# Tuning a nanobody against a polyketide cyclase

The starting design was a nanobody that sat against its target, a polyketide cyclase, using all three binding loops: CDR1, CDR2 and CDR3. Every structure and outcome here was predicted by computer, and none was tested experimentally.

Target sequence: MSRYGKRKTYEIRRNRWRIFMLNEINWPHDYLPGFTDNFASNEVIVRGINAEETFANLIDTSIWPTYYSNVADVEFDNTEGTKLAPDTRFRFKTFGFPIEAEITEFEAPHDGQPGRLAWHGWAEGDAEHRLDVIHAWLIEDLSEGRVRILTQESQKGKPAAELHEDPKDPMNIGHQEWVRGLAATVLAAHQA

Starting nanobody: QVQLQESGGGVVGPGGSLRLACAFSGRGARRMPMAWFRQTPGEERDFVAAINFFDGVTSYGDFVEGRFTITRDNAKNTVNLQMNFLKPEDTADYYCAASWNINIRKRPYYWGQGTQVTVSS

Computed backbone of the complex, before any changes:
Amino acid sequence: MSRYGKRKTYEIRRNRWRIFMLNEINWPHDYLPGFTDNFASNEVIVRGINAEETFANLIDTSIWPTYYSNVADVEFDNTEGTKLAPDTRFRFKTFGFPIEAEITEFEAPHDGQPGRLAWHGWAEGDAEHRLDVIHAWLIEDLSEGRVRILTQESQKGKPAAELHEDPKDPMNIGHQEWVRGLAATVLAAHQA
Amino acid sequence: QVQLQESGGGVVGPGGSLRLACAFSGRGARRMPMAWFRQTPGEERDFVAAINFFDGVTSYGDFVEGRFTITRDNAKNTVNLQMNFLKPEDTADYYCAASWNINIRKRPYYWGQGTQVTVSS
Repeated sequence: MSRYGKRKTYEIRRNRWRIFMLNEINWPHDYLPGFTDNFASNEVIVRGINAEETFANLIDTSIWPTYYSNVADVEFDNTEGTKLAPDTRFRFKTFGFPIEAEITEFEAPHDGQPGRLAWHGWAEGDAEHRLDVIHAWLIEDLSEGRVRILTQESQKGKPAAELHEDPKDPMNIGHQEWVRGLAATVLAAHQA
Repeated sequence: QVQLQESGGGVVGPGGSLRLACAFSGRGARRMPMAWFRQTPGEERDFVAAINFFDGVTSYGDFVEGRFTITRDNAKNTVNLQMNFLKPEDTADYYCAASWNINIRKRPYYWGQGTQVTVSS
């Protein structure tokens, strides 16, 4: 190593924190967090599992009720399967809503890139009952055998504003159960 | 902001009946699963009955044995528990509960103050 250039550069790098950049969920304009009626962001980082196996367990809706208590009655429109895929149209019940859903983003983890899953969700009704959301997931391998599981939801409608105003923060509490349950389920399967 | 207030408790002889009412208010309460729990001193709260908003499906704790009926009237903002064929072991404080989680049995988040039911010979 060159003494004159490397010594100065080496000292600066030795005395600095390493900058760490995480991938982000990309939001369409109409659902930009902060401009909708409710937003939640939930995350876990765990060791001992990987993004590929985590994504596989996320897209299998048949096991959702085994690790997330706030989901019921998952049904698919056009297929006999239980696994999400591009353009899947499905429905389920959560937070007191019968949600209609359509997959809008589906990328399995590959080539060092994160897994991404998102759906447009809605509940039909008048102005007092209508709900319109995007729920998005990002799952990525990090250094040192860690995986990051991120889920975010941005919601429009009067029912969304009611969730936002609730001081118990129900969407964040619920979605934290979801991400922790997914991680625990994958870890248990990995060790079996 | 969700508020629950129980009423209708009292003293009754074995085999008697009582009707509990829970008045609920607050934004979004009409869309929440509602439930009744009960508690005797020194014990955990026991699940009694629940009713969903969107399909009206009901569920009951095993000890109910068909004796109780939960009903819901969103026009009056009430949830009721009709209790028939009461036994001394039904003596407890009865609590109304609500949740934004569809699994209210595991995740009750809002509670009333309770109403006492005493079944005495």

Numbering runs sequentially along each chain rather than following an antibody scheme. In CDR1, R27 and R31 formed salt bridges with the target's helical E165 and E162. In CDR2, F54 lay against target G96, and D55 paired with target K93. CDR3 set W100 against target F95, P170 and I173, while residues 101 to 103 met the target loop around S69 and N70.

Each mutant was built on the best design so far and compared with it. Mutations always refer to the binder, and the residues a binder position touches are the target's.

## 1. I102->N

I102 rested against target N70, V71 and K93, with a backbone hydrogen bond to N70. With I102->N, binding was predicted to be compromised. Asparagine kept that bond and added others to the backbone of target K93, F95 and G96. These may not have repaid the cost of stripping water from a polar side chain and losing hydrophobic contact.

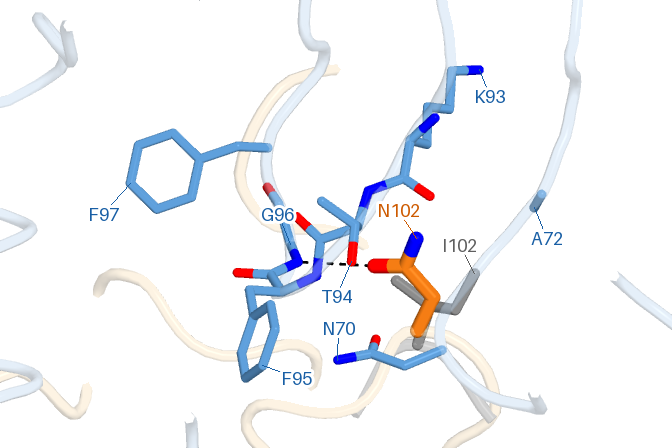
I102->N near target N70, K93, F95 and G96, with the old side chain gray, the new one orange and target residues blue. Each close-up shows one of several predicted models, with close polar atoms joined by dashes; the description keeps to bonds found in a majority of the models.

## 2. G28->D + N101->Y

G28 grazed target E162, while N101 hydrogen-bonded to S69 and touched N70. When both mutations were applied, predicted binding fell sharply. The binder could not be placed reliably, so contacts cannot explain the loss.

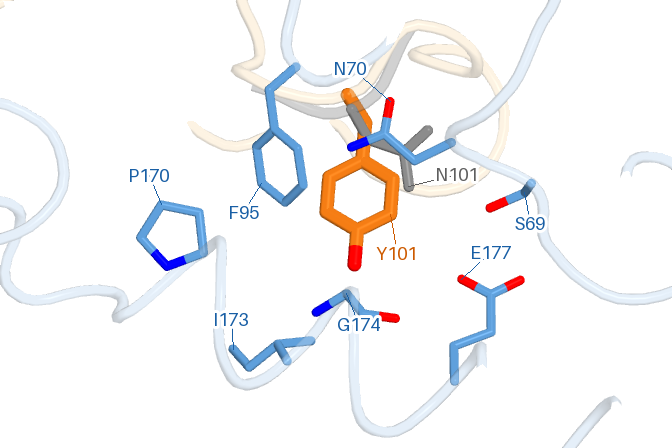
N101->Y with target S69, N70, F95 and I173.

## 3. F54->L

F54 lay against target G96. The F54->L variant roughly kept its predicted affinity. Leucine touched both G96 and P98, suggesting that an aromatic ring was dispensable in this setting. With no clear gain, the starting design stayed.

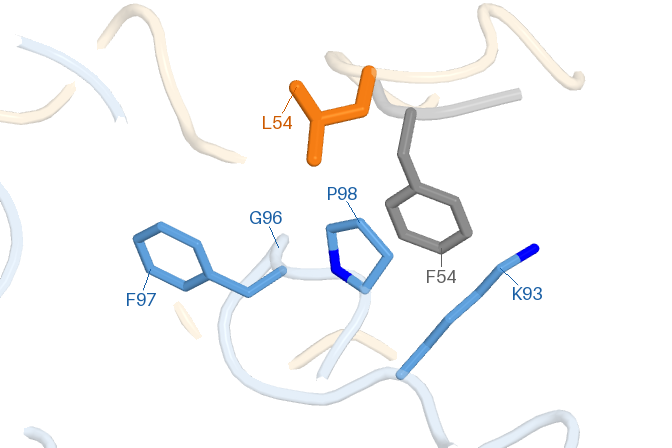
F54->L beside target G96, F97 and P98.

## 4. N103->E + R107->K + Y110->W

N103 touched target S69, R107 paired with E177, and Y110 hydrogen-bonded to D166 while leaning on K168. Together, the mutations were expected to impair binding. E103 and W110 retained the packing, but the E177 salt bridge and D166 hydrogen bond disappeared. Either loss could have mattered.

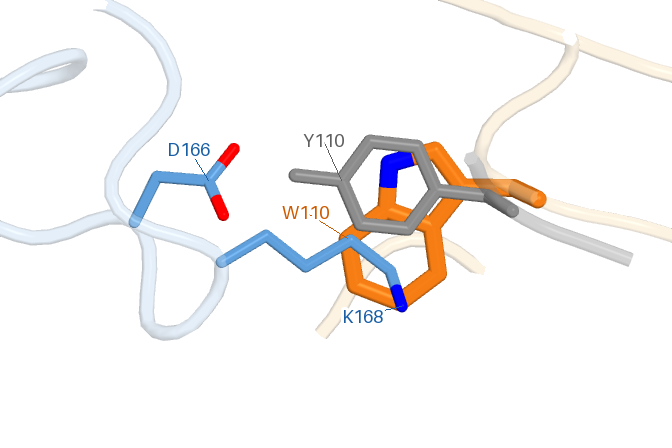
Y110->W beside target D166 and K168.

## 5. Y109->D

Y109 rested on target I173. With Y109->D applied, predicted binding went up. Aspartate only brushed target K168, so direct contact explains little, though a negative charge near that lysine may have helped. This became the best design so far.

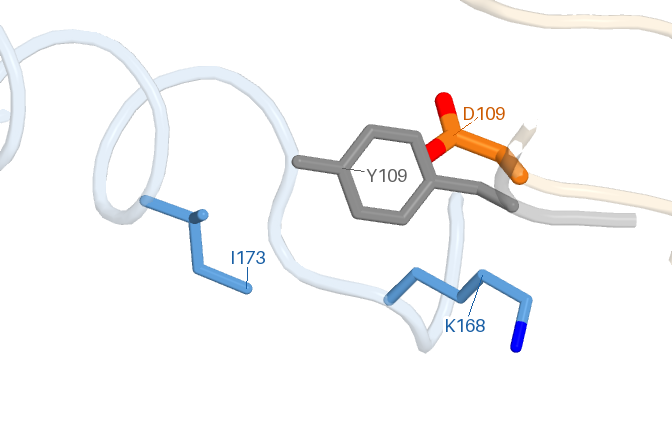
Y109->D with target K168 and I173.

## 6. R27->S + D55->H

R27 formed salt bridges with target E162 and E165, and D55 formed one with K93 while lying near the like-charged D73. The double mutant lost predicted affinity. Serine hydrogen-bonded to E165, but histidine found no lasting partner. Giving up charge pairs in two loops was the likely cost.

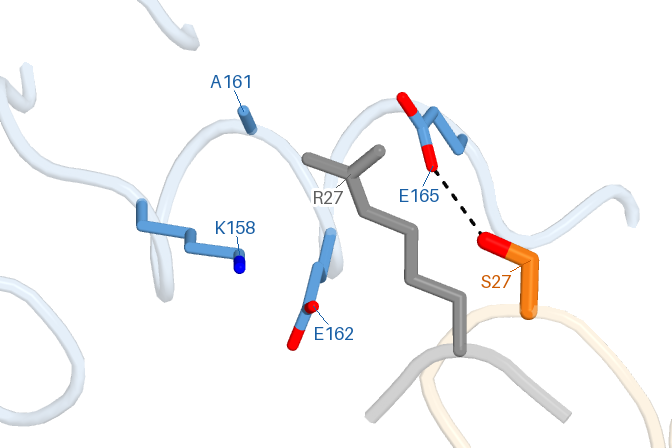
R27->S near target E162 and E165.

## 7. R31->Y + P33->N

R31 paired with target E162, touched P159 and hydrogen-bonded to the E128 backbone, while P33 skimmed G96. With both replaced, binding was predicted to improve.

Tyrosine preserved the backbone bond and lay against target E128, P159 and E162, whereas N33 made only glancing contact. Nearby, the binder's G28 gained a backbone hydrogen bond to E162, R30 paired with E128, and F53 met F97. CDR1 may have settled into a better fit, though neither mutation can take sole credit. Both were carried forward.

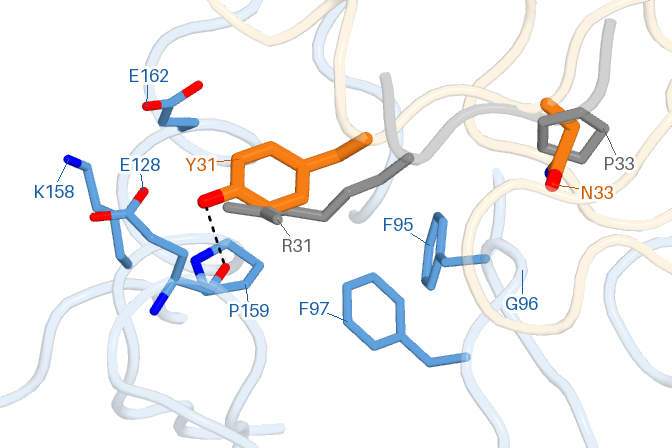
R31->Y + P33->N with target G96, E128, P159 and E162.

## 8. I102->P + N103->V + Y110->F

I102 bonded to target N70 through its backbone, N103 touched S69, and Y110 bonded to D166. Once these mutations were applied, computed binding dropped steeply. Proline, which has no backbone NH to donate, touched F95 and G96 but lost the N70 bond. V103 and F110 had no stable contacts, and the binder's W100 also lost a bond to target D166. The damage probably reflected a broad loosening of CDR3.

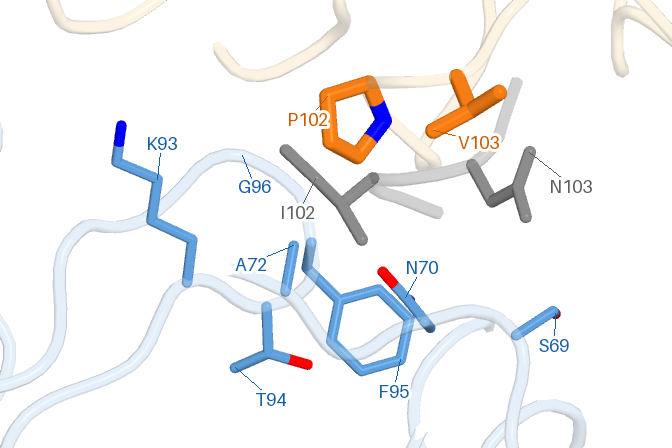
I102->P + N103->V near target S69, N70, F95 and G96.

## 9. G28->L

The backbone of G28 hydrogen-bonded to target E162. The G28->L variant lost modelled affinity. Leucine touched E162, E165 and D166, but that bond vanished, as did the polar links from binder R30 and Y31 to target E128. A side chain here may have nudged CDR1 out of position.

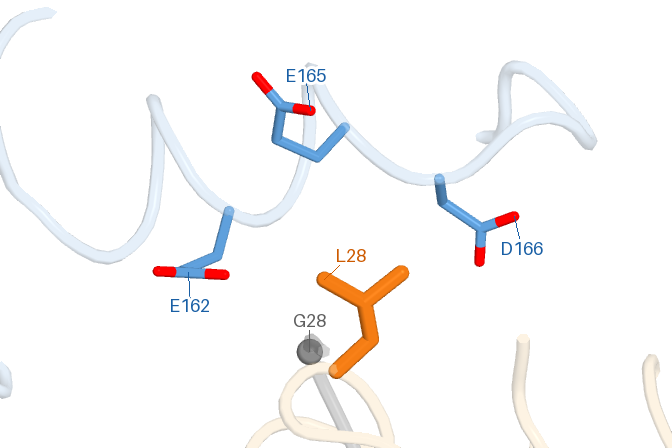
G28->L beside target E162, E165 and D166.

## 10. M34->H + N101->H + R107->Y

M34 had no regular target partner, N101 bonded to target S69 and touched N70, and R107 touched S69 and paired with E177. Making all three mutations was predicted to strengthen binding.

H101 kept the hydrogen bond and packed against both S69 and N70. Y107 stayed on S69 without the salt bridge, and H34 remained out of steady contact. In CDR2, N52 gained a bond to the backbone of target G96, which F53 now also touched. A closer fit to these target loops may have outweighed the lost charge pair. The three were kept as a set, their separate contributions unknown.

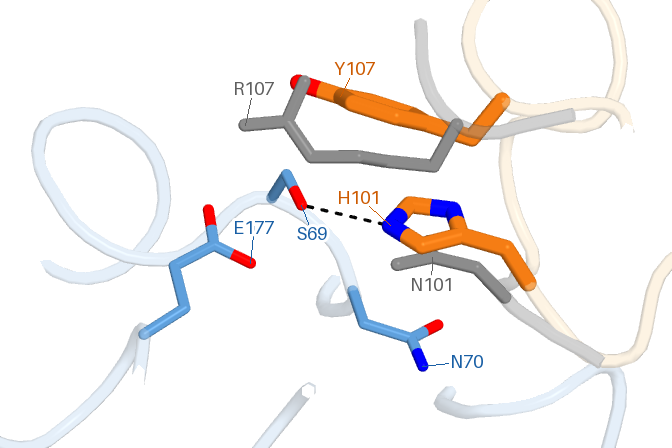
N101->H + R107->Y with target S69, N70 and E177.

## 11. H101->N + I102->Y

H101 lay against target S69 and N70, and I102 against N70 and K93. With this pair applied, binding was expected to go down. Asparagine kept the S69 hydrogen bond but packed less, while tyrosine reached A72, T94 and F95. Those extra contacts did not rescue the design, perhaps because the bulky ring shifted CDR3 or the histidine was missed.

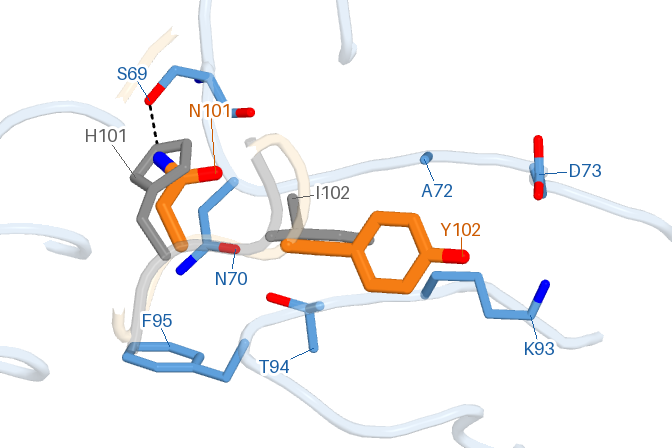
H101->N + I102->Y near target S69, N70, K93 and F95.

## 12. F54->I + Y107->R + Y110->L

F54 sat on target F97 and P98, Y107 touched S69, and Y110 engaged D166 and K168. This variant had lower predicted affinity. Isoleucine kept the same partners and arginine recovered the E177 salt bridge, but leucine lost D166. That makes position 110 a plausible, unproven cause.

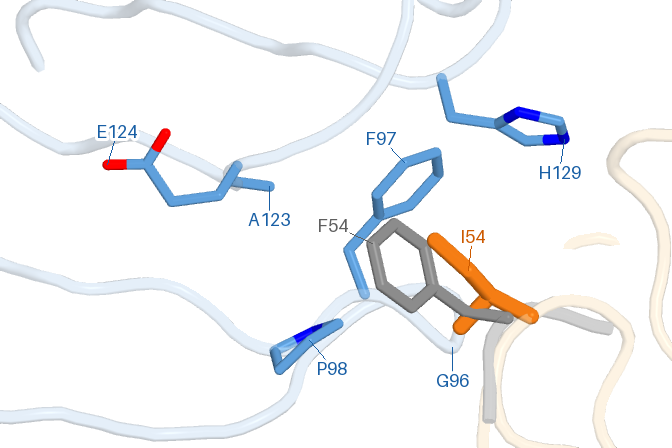
F54->I beside target F97, P98 and H129.

## 13. N103->R + R105->D

Neither N103 nor R105 consistently touched the target at this stage. With both mutated, predicted binding was essentially untouched. R103 only grazed target S69 and D105 found no partner, which probably explains the tolerance. Neither mutation was kept.

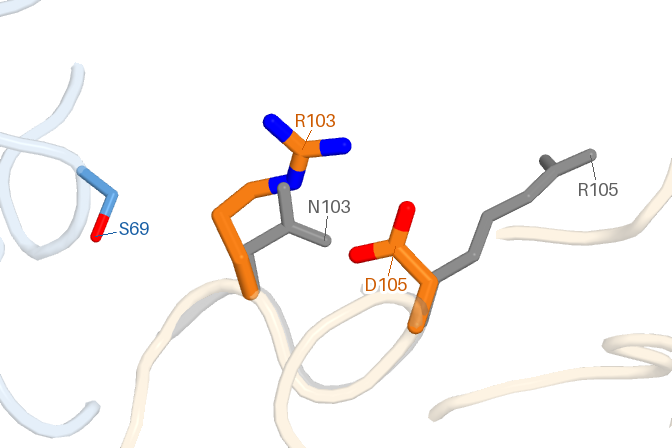
N103->R + R105->D with target S69.

## 14. R30->Y + Y31->K + H101->T

R30 paired with target E128 and E162, Y31 lay across E128, K158, P159 and E162, and H101 bonded to S69. When all three changed, predicted binding went down by a large margin. K31 took over the salt bridges but covered less surface, Y30 bonded to E128, and T101 bonded to N70. The binder's G28 and N52 also lost their hydrogen bonds, suggesting that relocated charge pairs could not make up for a disturbed fit.

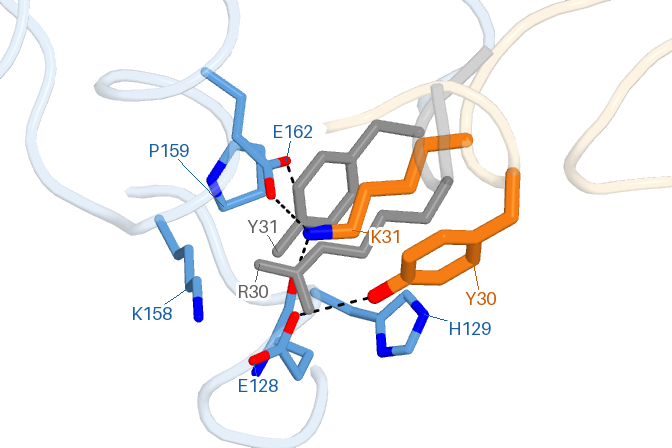
R30->Y + Y31->K near target E128, K158, P159 and E162.

## 15. G28->L + Y110->N

G28 bonded to target E162, and Y110 to D166. Replacing both was predicted to compromise binding. Leucine touched E162 and D166, and asparagine bonded to K168, but both original hydrogen bonds were gone. Since G28->L had hurt on its own, it probably contributed here.

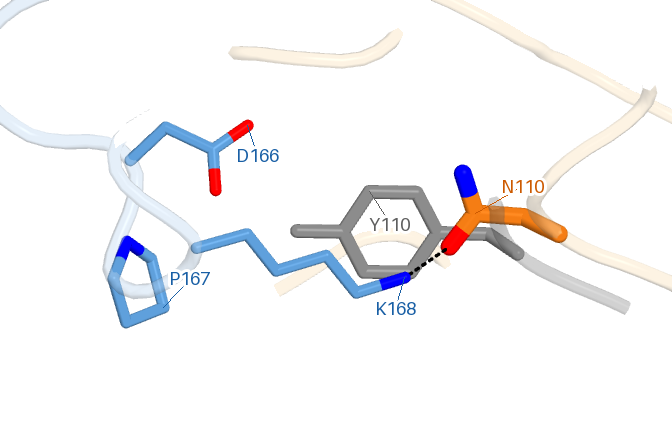
Y110->N beside target D166, P167 and K168.

## 16. F54->V + Y110->P

F54 covered target F97 and P98, while Y110 held D166 and K168. With these mutations in place, modelled binding declined. Valine retained both partners, but proline made no lasting contact. A new salt bridge from binder D109 to target K168 was apparently too little to compensate.

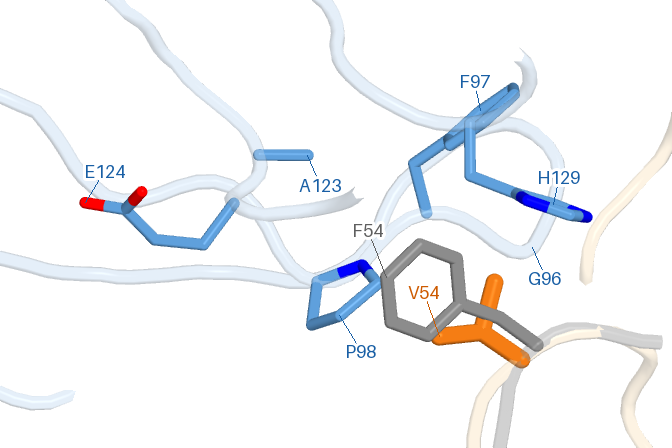
F54->V with target G96, F97 and P98.

## 17. N52->S + F54->S + Y110->N

N52 bonded to the backbone of target G96, F54 rested on F97 and P98, and Y110 bonded to D166. The triple mutant was predicted to lose affinity. S52 fell out of contact, S54 made a backbone bond to G96, and N110 bonded to K168. Small polar residues may have been poor substitutes for two broad rings.

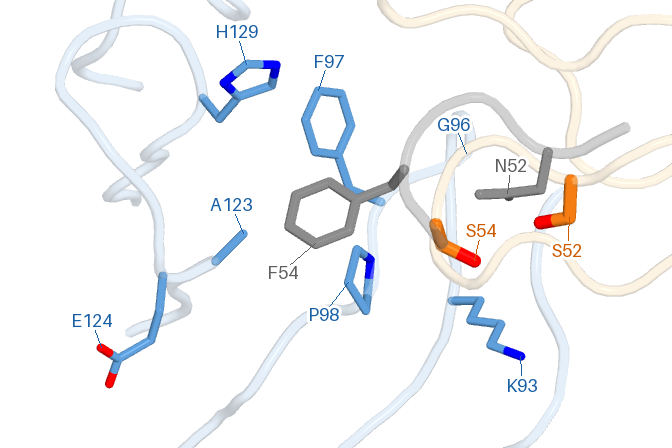
N52->S + F54->S near target G96, F97 and P98.

## 18. G28->A + F54->V

G28 bonded to target E162, and F54 touched F97 and P98. With both changed, binding was expected to suffer. Valine again kept its partners, but alanine lost the E162 bond, and the binder's R27 and R30 lost salt bridges to target E165 and E162. Even a methyl group may have unsettled CDR1, although valine could share the blame.

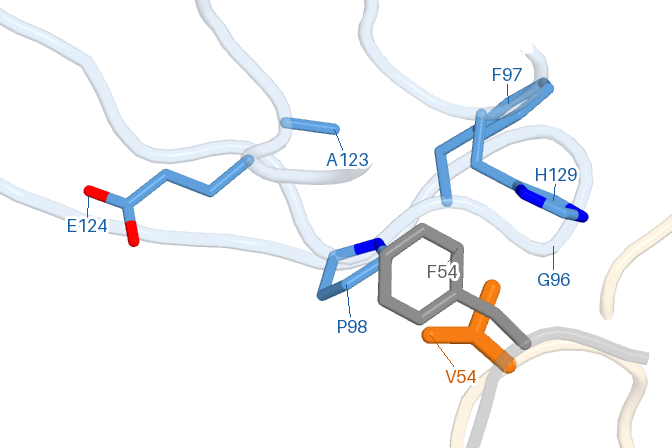
F54->V beside target F97, P98 and H129.

## The final design

The overall best was mutant 10, carrying R31->Y + P33->N + M34->H + N101->H + R107->Y + Y109->D. It was predicted to bind far better than the starting design, with a confidently modelled interface.

Final nanobody: QVQLQESGGGVVGPGGSLRLACAFSGRGARYMNHAWFRQTPGEERDFVAAINFFDGVTSYGDFVEGRFTITRDNAKNTVNLQMNFLKPEDTADYYCAASWHINIRKYPDYWGQGTQVTVSS

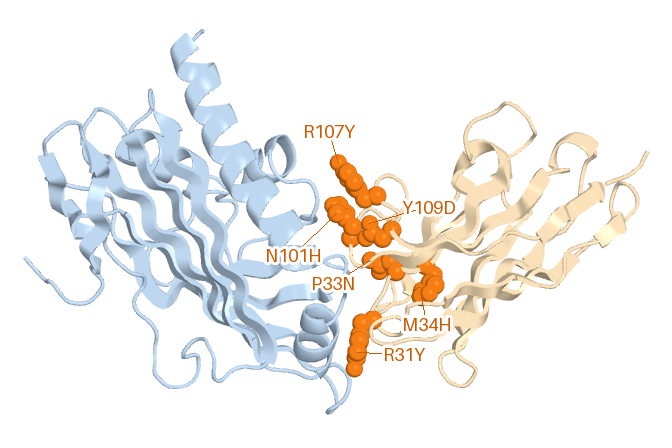
The whole final complex, with the target pale blue, the binder pale orange and side chains that differ from the start as orange spheres.

## What this target wants from a binder

At the target's acidic E128, E162 and E165, the predictions favored arginines at binder positions 27 and 30, with a tyrosine at 31 lying across target P159. They also favored glycine at 28, whose backbone reached E162. Every mutant that put a side chain there fared worse.

Along target K93 to P98, the preferred CDR2 offered a hydrogen bond from N52, hydrophobic surface from F53 and F54, and a negative charge from D55. Leucine was tolerated at 54 in the starting design, while isoleucine, valine and serine appeared only in losing combinations.

In CDR3, the predictions favored H101 and I102 against the target's S69 and N70, aspartate at 109 near K168, and tyrosine at 110 for both packing and a hydrogen bond to D166. Every replacement of Y110 accompanied a predicted loss, though none was tested alone. The binder's W100 sat against target F95, L163 and P170 but was never varied. Binder positions 103 and 105 looked more forgiving, and the best design needed no salt bridge from 107.

The predictions argue against crowding position 28, removing the charge pairs at 27 and 55 together, or replacing I102 or Y110. Extra contacts alone were a poor guide, since several mutants gained them and still lost predicted affinity.